# Designing a minibinder for an Aquimarina helix-turn-helix protein

The target is a helix-turn-helix type 11 domain-containing protein from Aquimarina, and the sequence shown may be just one domain of it. The site of interest is mostly helical, with isoleucines and leucines lying among charged side chains.

Target sequence: MGIIIKHIKTIERIDQLTRLQATGSPEQLASRLGISKTKLYRIIDLMKELNAPICYDVAIQSYIYVEEVGFKFGFYSKEQNSNTRSHLASVL

Starting binder, 65 residues: SEDEKLRKGLEQFAPYMSPEDAEELKENFNSPYARQFIRTLMRIAKKMGISPEEAFRRVMSYLGQ

Predicted starting complex, target first:
Amino acid sequence: MGIIIKHIKTIERIDQLTRLQATGSPEQLASRLGISKTKLYRIIDLMKELNAPICYDVAIQSYIYVEEVGFKFGFYSKEQNSNTRSHLASVL
Amino acid sequence: SEDEKLRKGLEQFAPYMSPEDAEELKENFNSPYARQFIRTLMRIAKKMGISPEEAFRRVMSYLGQ
């Protein structure tokens, strides 16, 4: 399996668990995915660059989407555009 | 159409992928997540005004390849 498809499947799994509000803590999620916590944070940051309104909710110990998203064109917010270029540049 | 735009996008980025990755993306073209990946590359290249090669290099570097 190529590296690109591996990353796509990881994002798909995170998306599925986030929609169910069932990711667990970042540590638990990283362990479940078989990746480091550092790698998980990079993947989460990429999802935010794709306009995913994903954030971690301490009270339920899960990543959640804070607004409705349309997956067909990426993680687009119905109410606003995020500053994707600025964020990506800051983490590279 | 959206399909045609994404097929053109895959063609633009395929030379910079491994043969394995390019083939697997073609095989999985109808996956919403594979389409999202192609869309992301196209959007980054357009928004940042950079070449397909540079956009691909930045995304792969960001993922820690």
């Amino acid at each position: 399996m190529g590296i690109i498809i591996k990353h796509i499947k990881t994002i798909e799994r995170i998306d599925q668990l986030t929609r169910l509000q069932a990711t667990g803590s970042p540590e638990q999620l990283a362990s479940r995915l078989g990746i480091s916590k550092t790698k998980l944070y990079r993947i989460i940051d990429l999802m935010k660059e794709l306009n995913a309104p994903i954030c971690y909710d301490v009270a339920i110990q899960s990543y959640i989407y804070v607004e409705e998203v349309g997956f067909k064109f990426g993680f687009y917010s119905k109410e606003q555009n995020s500053n994707t270029r600025s964020h990506l540049a800051s983490v590279l | 159409s959206e399909d045609e735009k994404l097929r053109k996008g895959l063609e633009q980025f395929a030379p910079y992928m491994s043969p394995e990755d390019a083939e697997e993306l073609k095989e999985n073209f109808n996956s919403p997540y594979a389409r999202q990946f192609i869309r992301t590359l196209m959007r980054i290249a357009k928004k940042m005004g950079i070449s397909p090669e540079e956009a691909f290099r930045r995304v792969m570097s960001y993922l820690g390849q």

All structures and binding effects described here are computed predictions, and none should be taken as an experimental result. The starting binder has no reliably modelled position on the target. It is the first running best, the design to which a trial's mutations are applied and against which they are judged.

## Trial 1: Y62->H

Would you expect Y62->H, in helix 4, to help this binder engage the target?

Prediction: No, engagement seems unaffected. Histidine offers a smaller, more polar ring than tyrosine, but neither version docks convincingly, and the mutation is set aside.

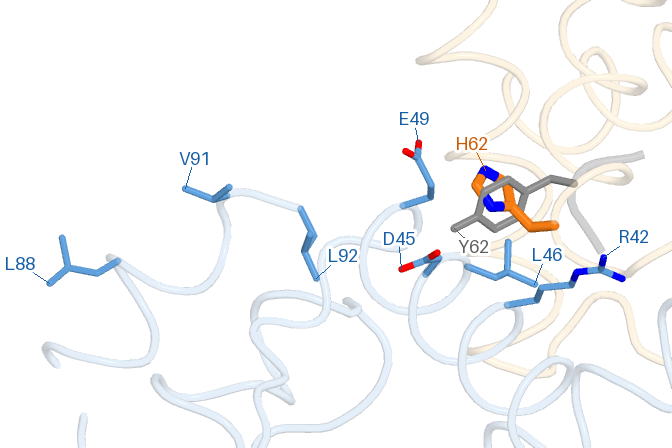
Binder Y62->H near target R42, D45, L46 and E49, with the old side chain gray, the new one orange and target residues blue. Each close-up shows one of several predicted models, with close polar atoms joined by dashes; a bond that most other predictions lack is treated as absent in the text.

## Trial 2: E20->W

Is binding better after E20->W in helix 2, or not?

Prediction: Not. It is expected to be worse. A bulky aromatic replaces an acid, but with the binder's placement uncertain, no contact can explain the decline.

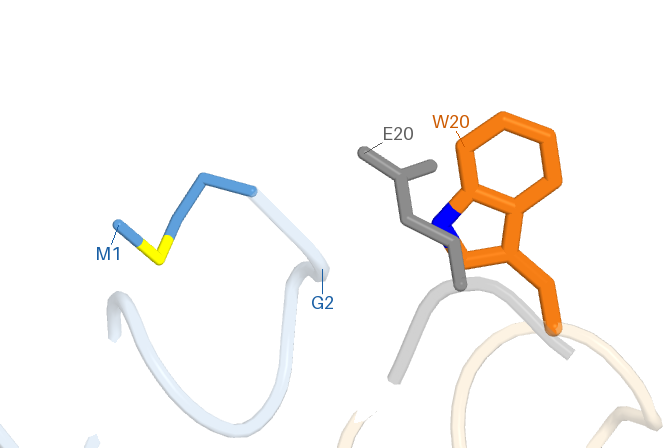
Binder E20->W, with target M1 and G2.

## Trial 3: L25->F/P32->N/R58->M

How would binding to the target shift if the binder took on L25->F/P32->N/R58->M?

Prediction: It would likely weaken. Helix 2 gains an aromatic ring, helix 3 loses a rigid proline and helix 4 loses a positive charge. No dependable pose emerges, and the three effects cannot be separated.

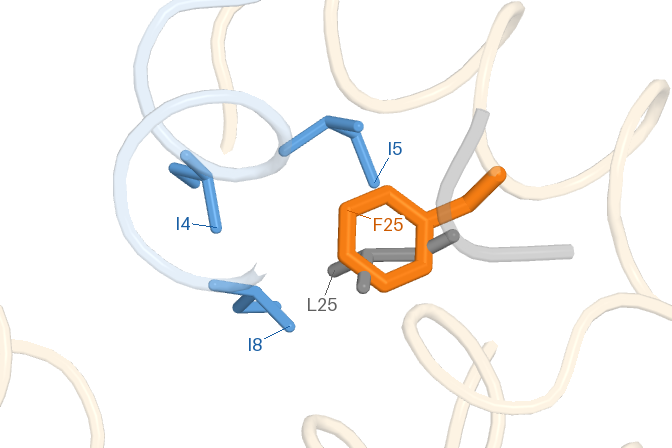
Binder L25->F, with target I4, I5 and I8.

## Trial 4: D21->N/F37->W/Y62->G

Is binding to the target worse or better with D21->N/F37->W/Y62->G?

Prediction: Worse, as modelled. Helix 2 loses a charge, a ring in helix 3 grows and helix 4 receives a glycine. Glycine may loosen that helix, but docking remains unresolved and no single mutation can be blamed.

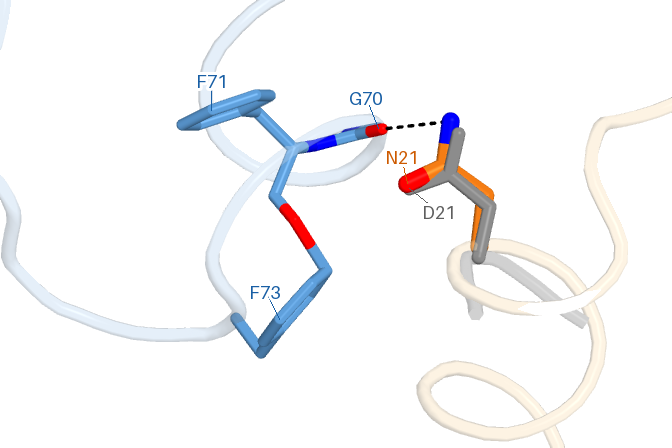
Binder D21->N, with target G70, F71 and F73 and the old binder overlaid on the new pose.

## Trial 5: D21->M/R58->W/L63->T

Would you expect D21->M/R58->W/L63->T to help this binder engage the target?

Prediction: No, it should hinder engagement. Charged residues in helices 2 and 4 turn hydrophobic, while a helix 4 leucine becomes a smaller, polar threonine. Without a trustworthy pose, the cause stays open.

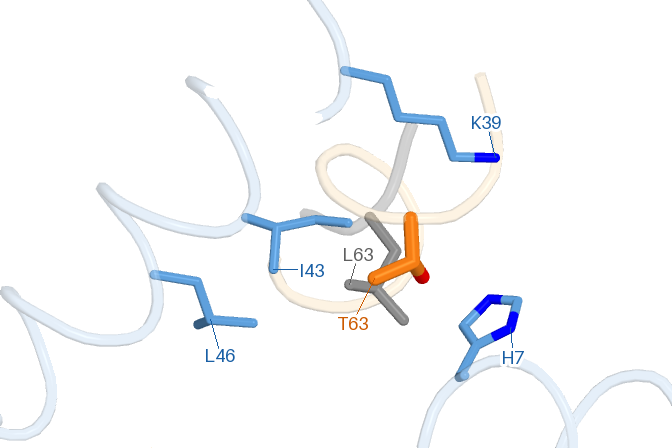
Binder L63->T, with target H7, K39, I43 and L46.

## Trial 6: G9->A

Is binding better after G9->A in helix 1, or not?

Prediction: Not better; it is expected to stay about the same. Alanine generally suits a helix better than glycine does, yet the binder still finds no clear position on the target.

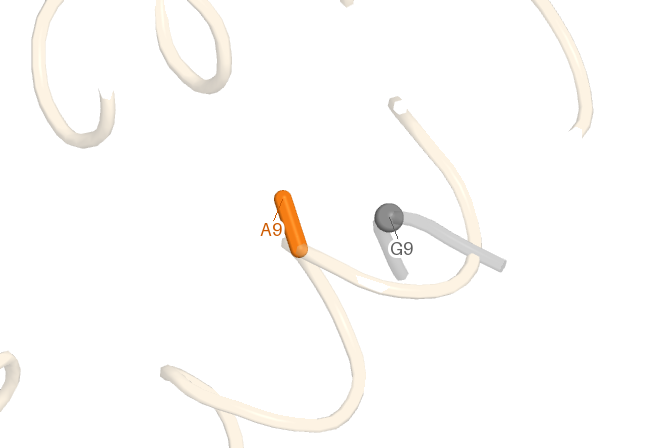
Binder G9->A, with no target residue close enough to draw.

## Trial 7: S31->D

How would binding to the target shift if the binder took on S31->D, in the loop before helix 3?

Prediction: It would probably not shift. Aspartate adds a negative charge and, like serine, can cap the start of a helix. Docking stays uncertain, and the starting design remains the running best.

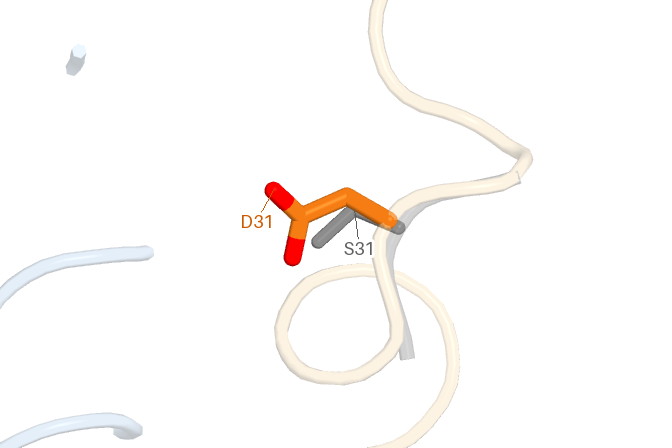
Binder S31->D, with the old binder overlaid on the new pose and no target residue near enough to show.

## Trial 8: S31->D/M48->F/Y62->H

Is binding to the target worse or better with S31->D/M48->F/Y62->H?

Prediction: Better, as modelled, and all three mutations enter the running best. The binder now has a credible pose. Its H62, in helix 4, hydrogen-bonds to the backbone of target R42 and to target E49, while resting against target D45, L46 and E49. Binder F48, in helix 3, also lies against target E49, and binder D31, in the loop, just grazes target I5.

Histidine can both donate and accept hydrogen bonds, which plausibly suits this partly polar patch. Still, Y62->H and S31->D each make little difference alone, and M48->F is not tried alone, so the credit belongs to the combination.

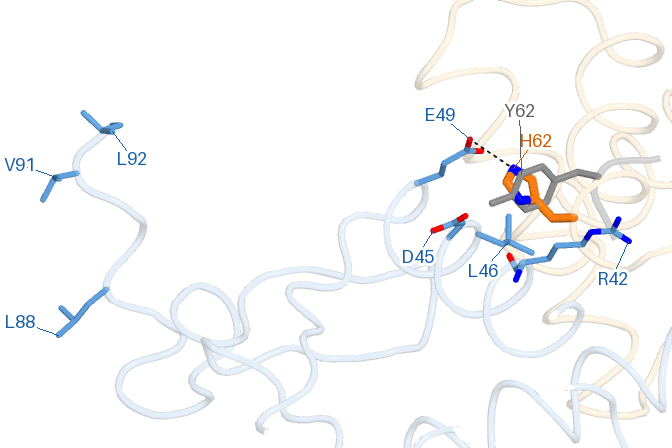
Binder Y62->H, with target R42, D45, L46 and E49.

## Trial 9: T40->I

Would you expect T40->I, in helix 3, to help this binder engage the target?

Prediction: Yes, it should help greatly, and the mutation is carried forward. Both side chains sit against target L50. Isoleucine replaces threonine's hydroxyl with hydrocarbon, probably a better match for that leucine.

Elsewhere, binder E24 gains a hydrogen bond to the backbone of target I5 and binder N28 settles against the same residue, while binder E2 leaves target F73. Part of the benefit may thus come from how helix 2 is seated.

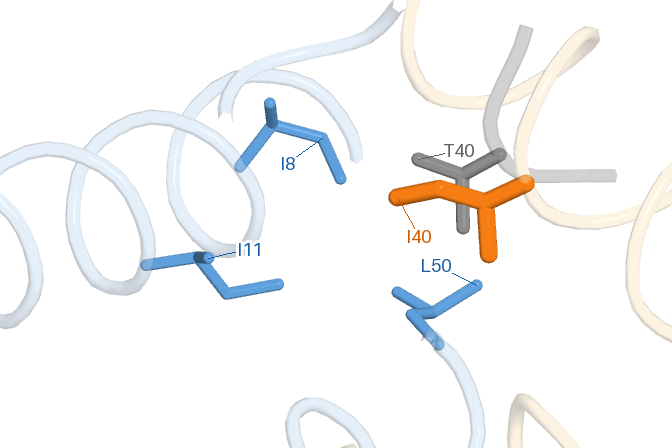
Binder T40->I, with target I8, I11 and L50.

## Trial 10: R43->T

Is binding better after R43->T in helix 3, or not?

Prediction: Not better; computed binding is about unchanged, so arginine stays. Arginine touches target L50 and F71, whereas the shorter threonine reaches only L50. Neither the positive charge nor the contact with target F71 appears essential.

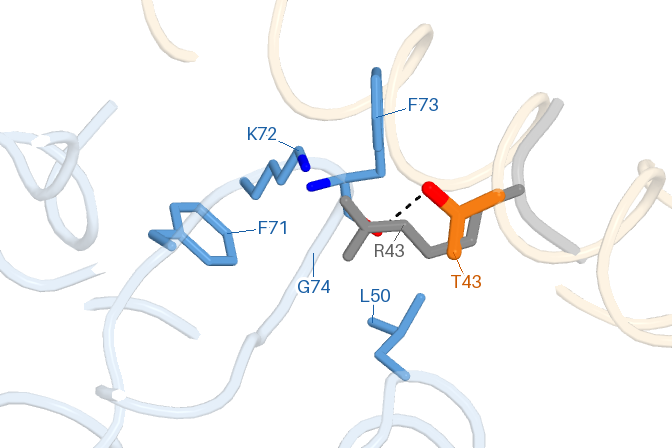
Binder R43->T, with target L50, F71, K72 and F73.

## Trial 11: H62->Q

How would binding to the target shift if the binder took on H62->Q in helix 4?

Prediction: It would likely weaken sharply. Glutamine keeps the contact with target L46 and the hydrogen bond to target E49. It loses the bond to the backbone of target R42 and the packing against target D45 and E49, and a new contact between binder I44 and target L46 does not compensate. Histidine's flat ring seems to combine packing and bonding geometry in a way the flexible amide cannot.

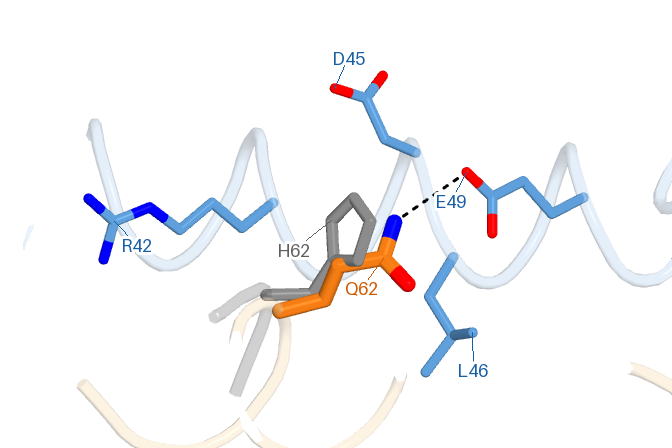
Binder H62->Q, with target R42, D45, L46 and E49.

## Trial 12: L63->R

Is binding to the target worse or better with L63->R in helix 4?

Prediction: Far worse, as modelled. Leucine nestles against target H7 and L46, and its backbone hydrogen-bonds to target K39. Arginine holds no lasting contact, and the pose moves. Binder H62 lets go of target R42 and D45, and binder K47 stops packing against target E49, although binder I44 meets target L46 and the backbone of binder V59 bonds to target H7. A long, positive side chain probably fits poorly beside the target's nonpolar L46 and positive K39.

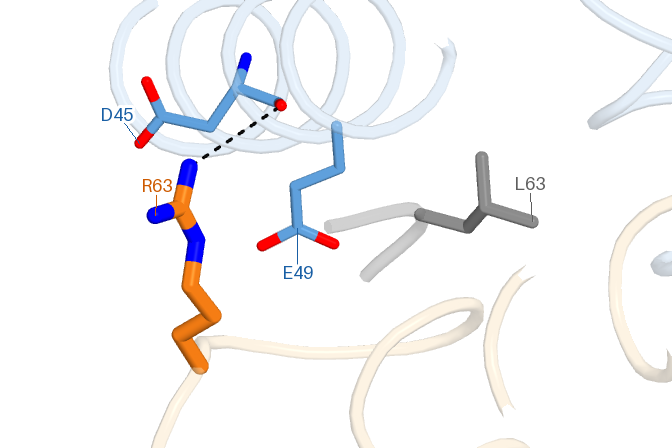
Binder L63->R, with target D45 and E49 and the old binder overlaid on the new pose.

## Trial 13: E24->V/L63->S/G64->Q

Would you expect E24->V/L63->S/G64->Q to help this binder engage the target?

Prediction: No, it should severely hinder engagement. In the running best, binder E24 in helix 2 hydrogen-bonds to the backbone of target G2, I3, I4 and I5, binder L63 lies against target H7 and L46, and the binder's loop residue G64 brushes target K39. The mutant can no longer be placed reliably. Valine cannot make glutamate's side-chain bonds and serine lacks leucine's nonpolar bulk, so either loss may matter, but this trial isolates neither.

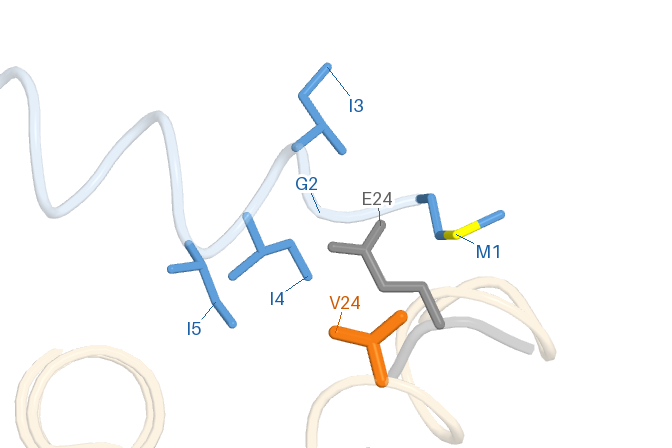
Binder E24->V, with target M1, G2, I3, I4 and I5.

## Trial 14: E2->H

Is binding better after E2->H in helix 1, or not?

Prediction: Not better; it is expected to be much the same. Neither residue keeps a stable contact with the target, which may be why removing the charge matters little. The running best retains glutamate.

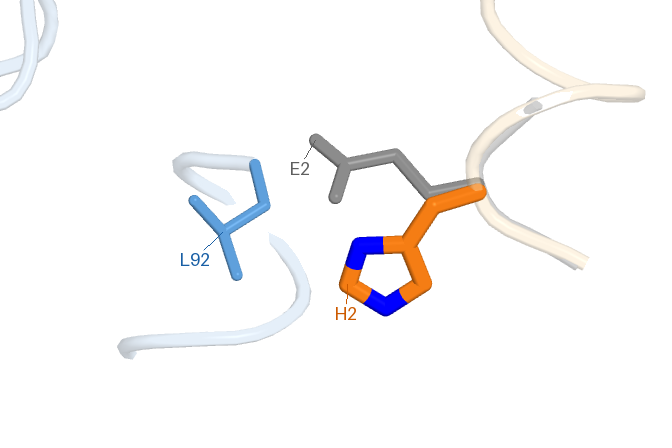
Binder E2->H, with target L92 and the old binder overlaid on the new pose.

## Trial 15: Y16->G

How would binding to the target shift if the binder took on Y16->G in helix 1?

Prediction: It would probably strengthen, and the mutation joins the running best. Neither tyrosine nor glycine touches the target consistently, so direct contacts do not explain the gain. Elsewhere, binder D31 now packs against target I5 and binder Q36 against target L92, while binder E24 gives up its bond to the backbone of target G2 and its packing with target I5. Removing the ring may let the binder's helices settle differently.

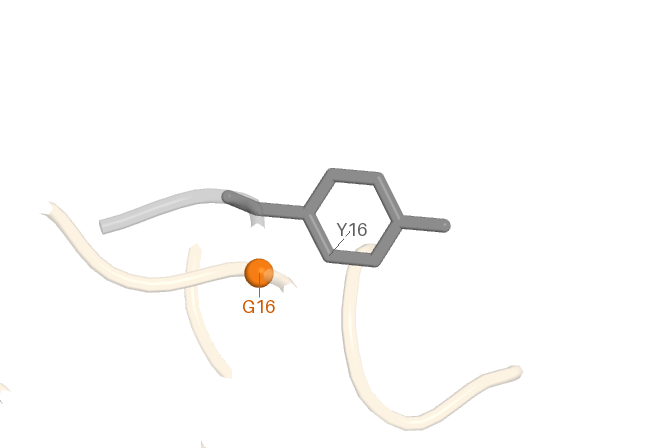
Binder Y16->G, with no target residue close enough to draw.

## Trial 16: F48->L

Is binding to the target worse or better with F48->L in helix 3?

Prediction: Worse, as modelled, so phenylalanine stays. Its ring lies against target E49, which leucine hardly reaches. Although glutamate is charged at its tip, its stem is hydrocarbon, and a broad ring may cover that stem better.

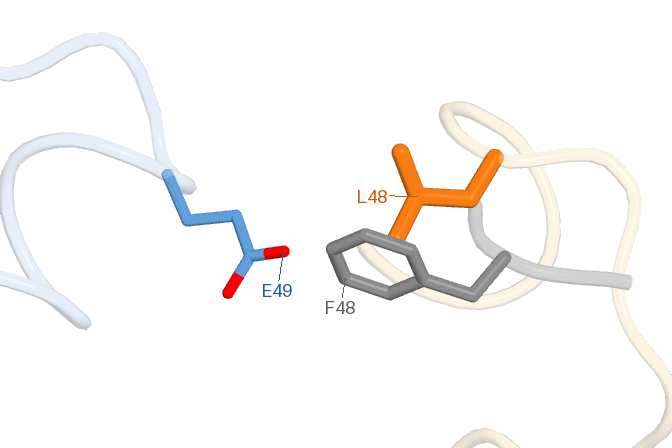
Binder F48->L, with target E49.

## Trial 17: A34->V/Q36->L/L63->Q

Would you expect A34->V/Q36->L/L63->Q to help this binder engage the target?

Prediction: No, it should hinder engagement greatly. Beforehand, binder A34 and Q36 in helix 3 touch the target, the first at I5 and the second at I8 and L92, while binder L63 meets target H7 and L46. Afterward, no convincing pose remains. Crowding by valine or the loss of leucine's nonpolar surface could contribute. The latter fits the other replacements of binder L63, but the mutations are not separated here.

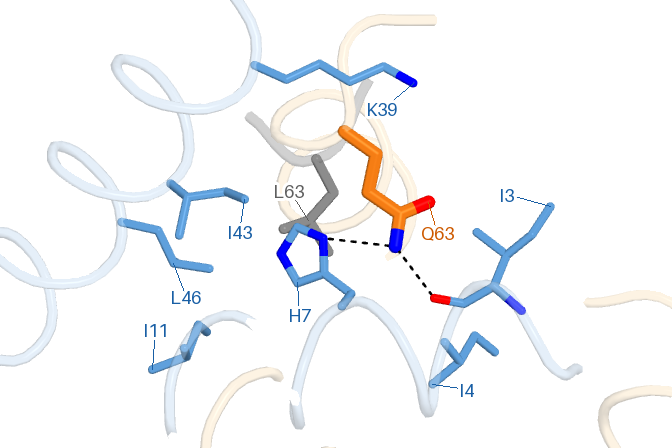
Binder L63->Q, with target H7, K39, I43 and L46 among the residues shown.

## Trial 18: Y33->T

Is binding better after Y33->T in helix 3, or not?

Prediction: Not. It is expected to be far worse. Tyrosine stretches across target I5, I8, K9 and E12 and hydrogen-bonds to E12, whereas threonine reaches only the isoleucines. Binder D31 and A34 also lose target I5 and binder Q36 loses target L92, though binder E24 regains its packing with target I5. This target helix seems to need a long, flat side chain with its hydroxyl at the far end.

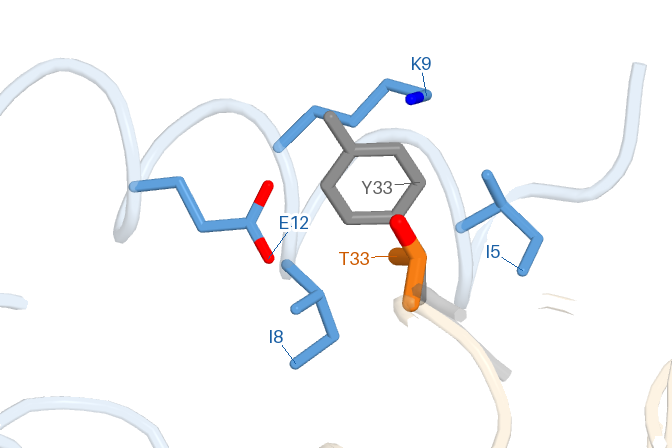
Binder Y33->T, with target I5, I8, K9 and E12.

## Trial 19: E24->Y

How would binding to the target shift if the binder took on E24->Y in helix 2?

Prediction: It would likely weaken a great deal. Glutamate hydrogen-bonds to the backbone of target I3, I4 and I5 and touches target G2 and I4. Tyrosine loses those bonds and leans on target M1 and I5. Binder D21 and L25 move from target I4 to M1, and binder N28 loses target I5. The carboxylate probably caps exposed backbone NH groups at the start of the target's helix, a role that tyrosine, like valine, is ill suited to fill.

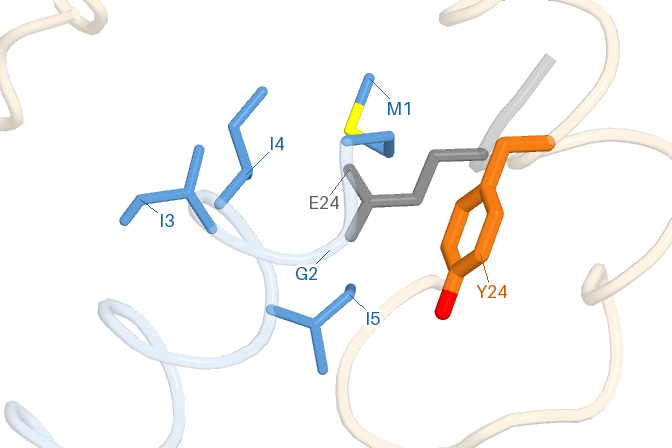
Binder E24->Y, with target M1, G2, I3, I4 and I5.

## The overall best design

The best design carries Y16->G/S31->D/T40->I/M48->F/Y62->H. It is predicted to bind far better than the starting binder, through a confidently modelled interface.

Its sequence: SEDEKLRKGLEQFAPGMSPEDAEELKENFNDPYARQFIRILMRIAKKFGISPEEAFRRVMSHLGQ

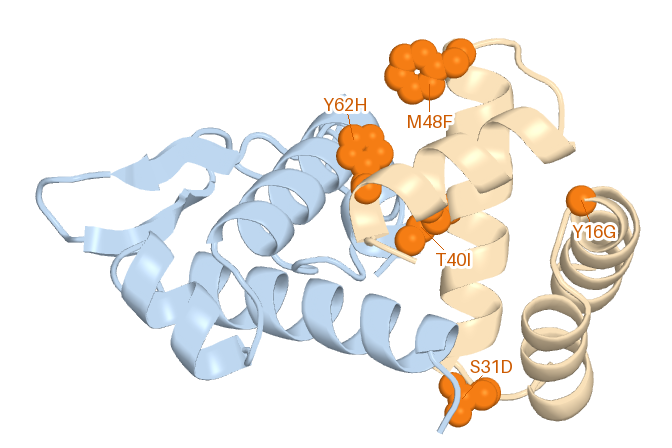
The whole final complex, with the target pale blue, the binder pale orange and side chains that differ from the start as orange spheres.

## What this target wants from a binder

Along the target's first helix, the predictions favor glutamate at binder position 24 to bond with the backbone of target I3 to I5, and tyrosine at binder position 33 to span the helix and reach target E12. Binder D21, L25, N28, D31, A34, Q36 and F37 add packing around target I4, I5 and I8, though their individual worth is less clear.

Around target L46, E49 and L50, they favor a binder with nonpolar isoleucine at 40, an aromatic ring at 48, a hydrogen-bonding histidine at 62 and leucine at 63. Binder I44 and V59 extend the packing, K47 bonds to the target's E49 backbone and N51, and binder R58 forms a salt bridge with target E49. Away from the interface, glycine is preferred to tyrosine at binder position 16, while positions 2 and 43 tolerate the replacements tried.

The predictions argue against removing the binder's carboxylate at 24, trading its rings at 33, 48 or 62 for side chains without one, or putting arginine at 63. Other polar residues at 63 are also suspect, although they are tried only alongside other mutations.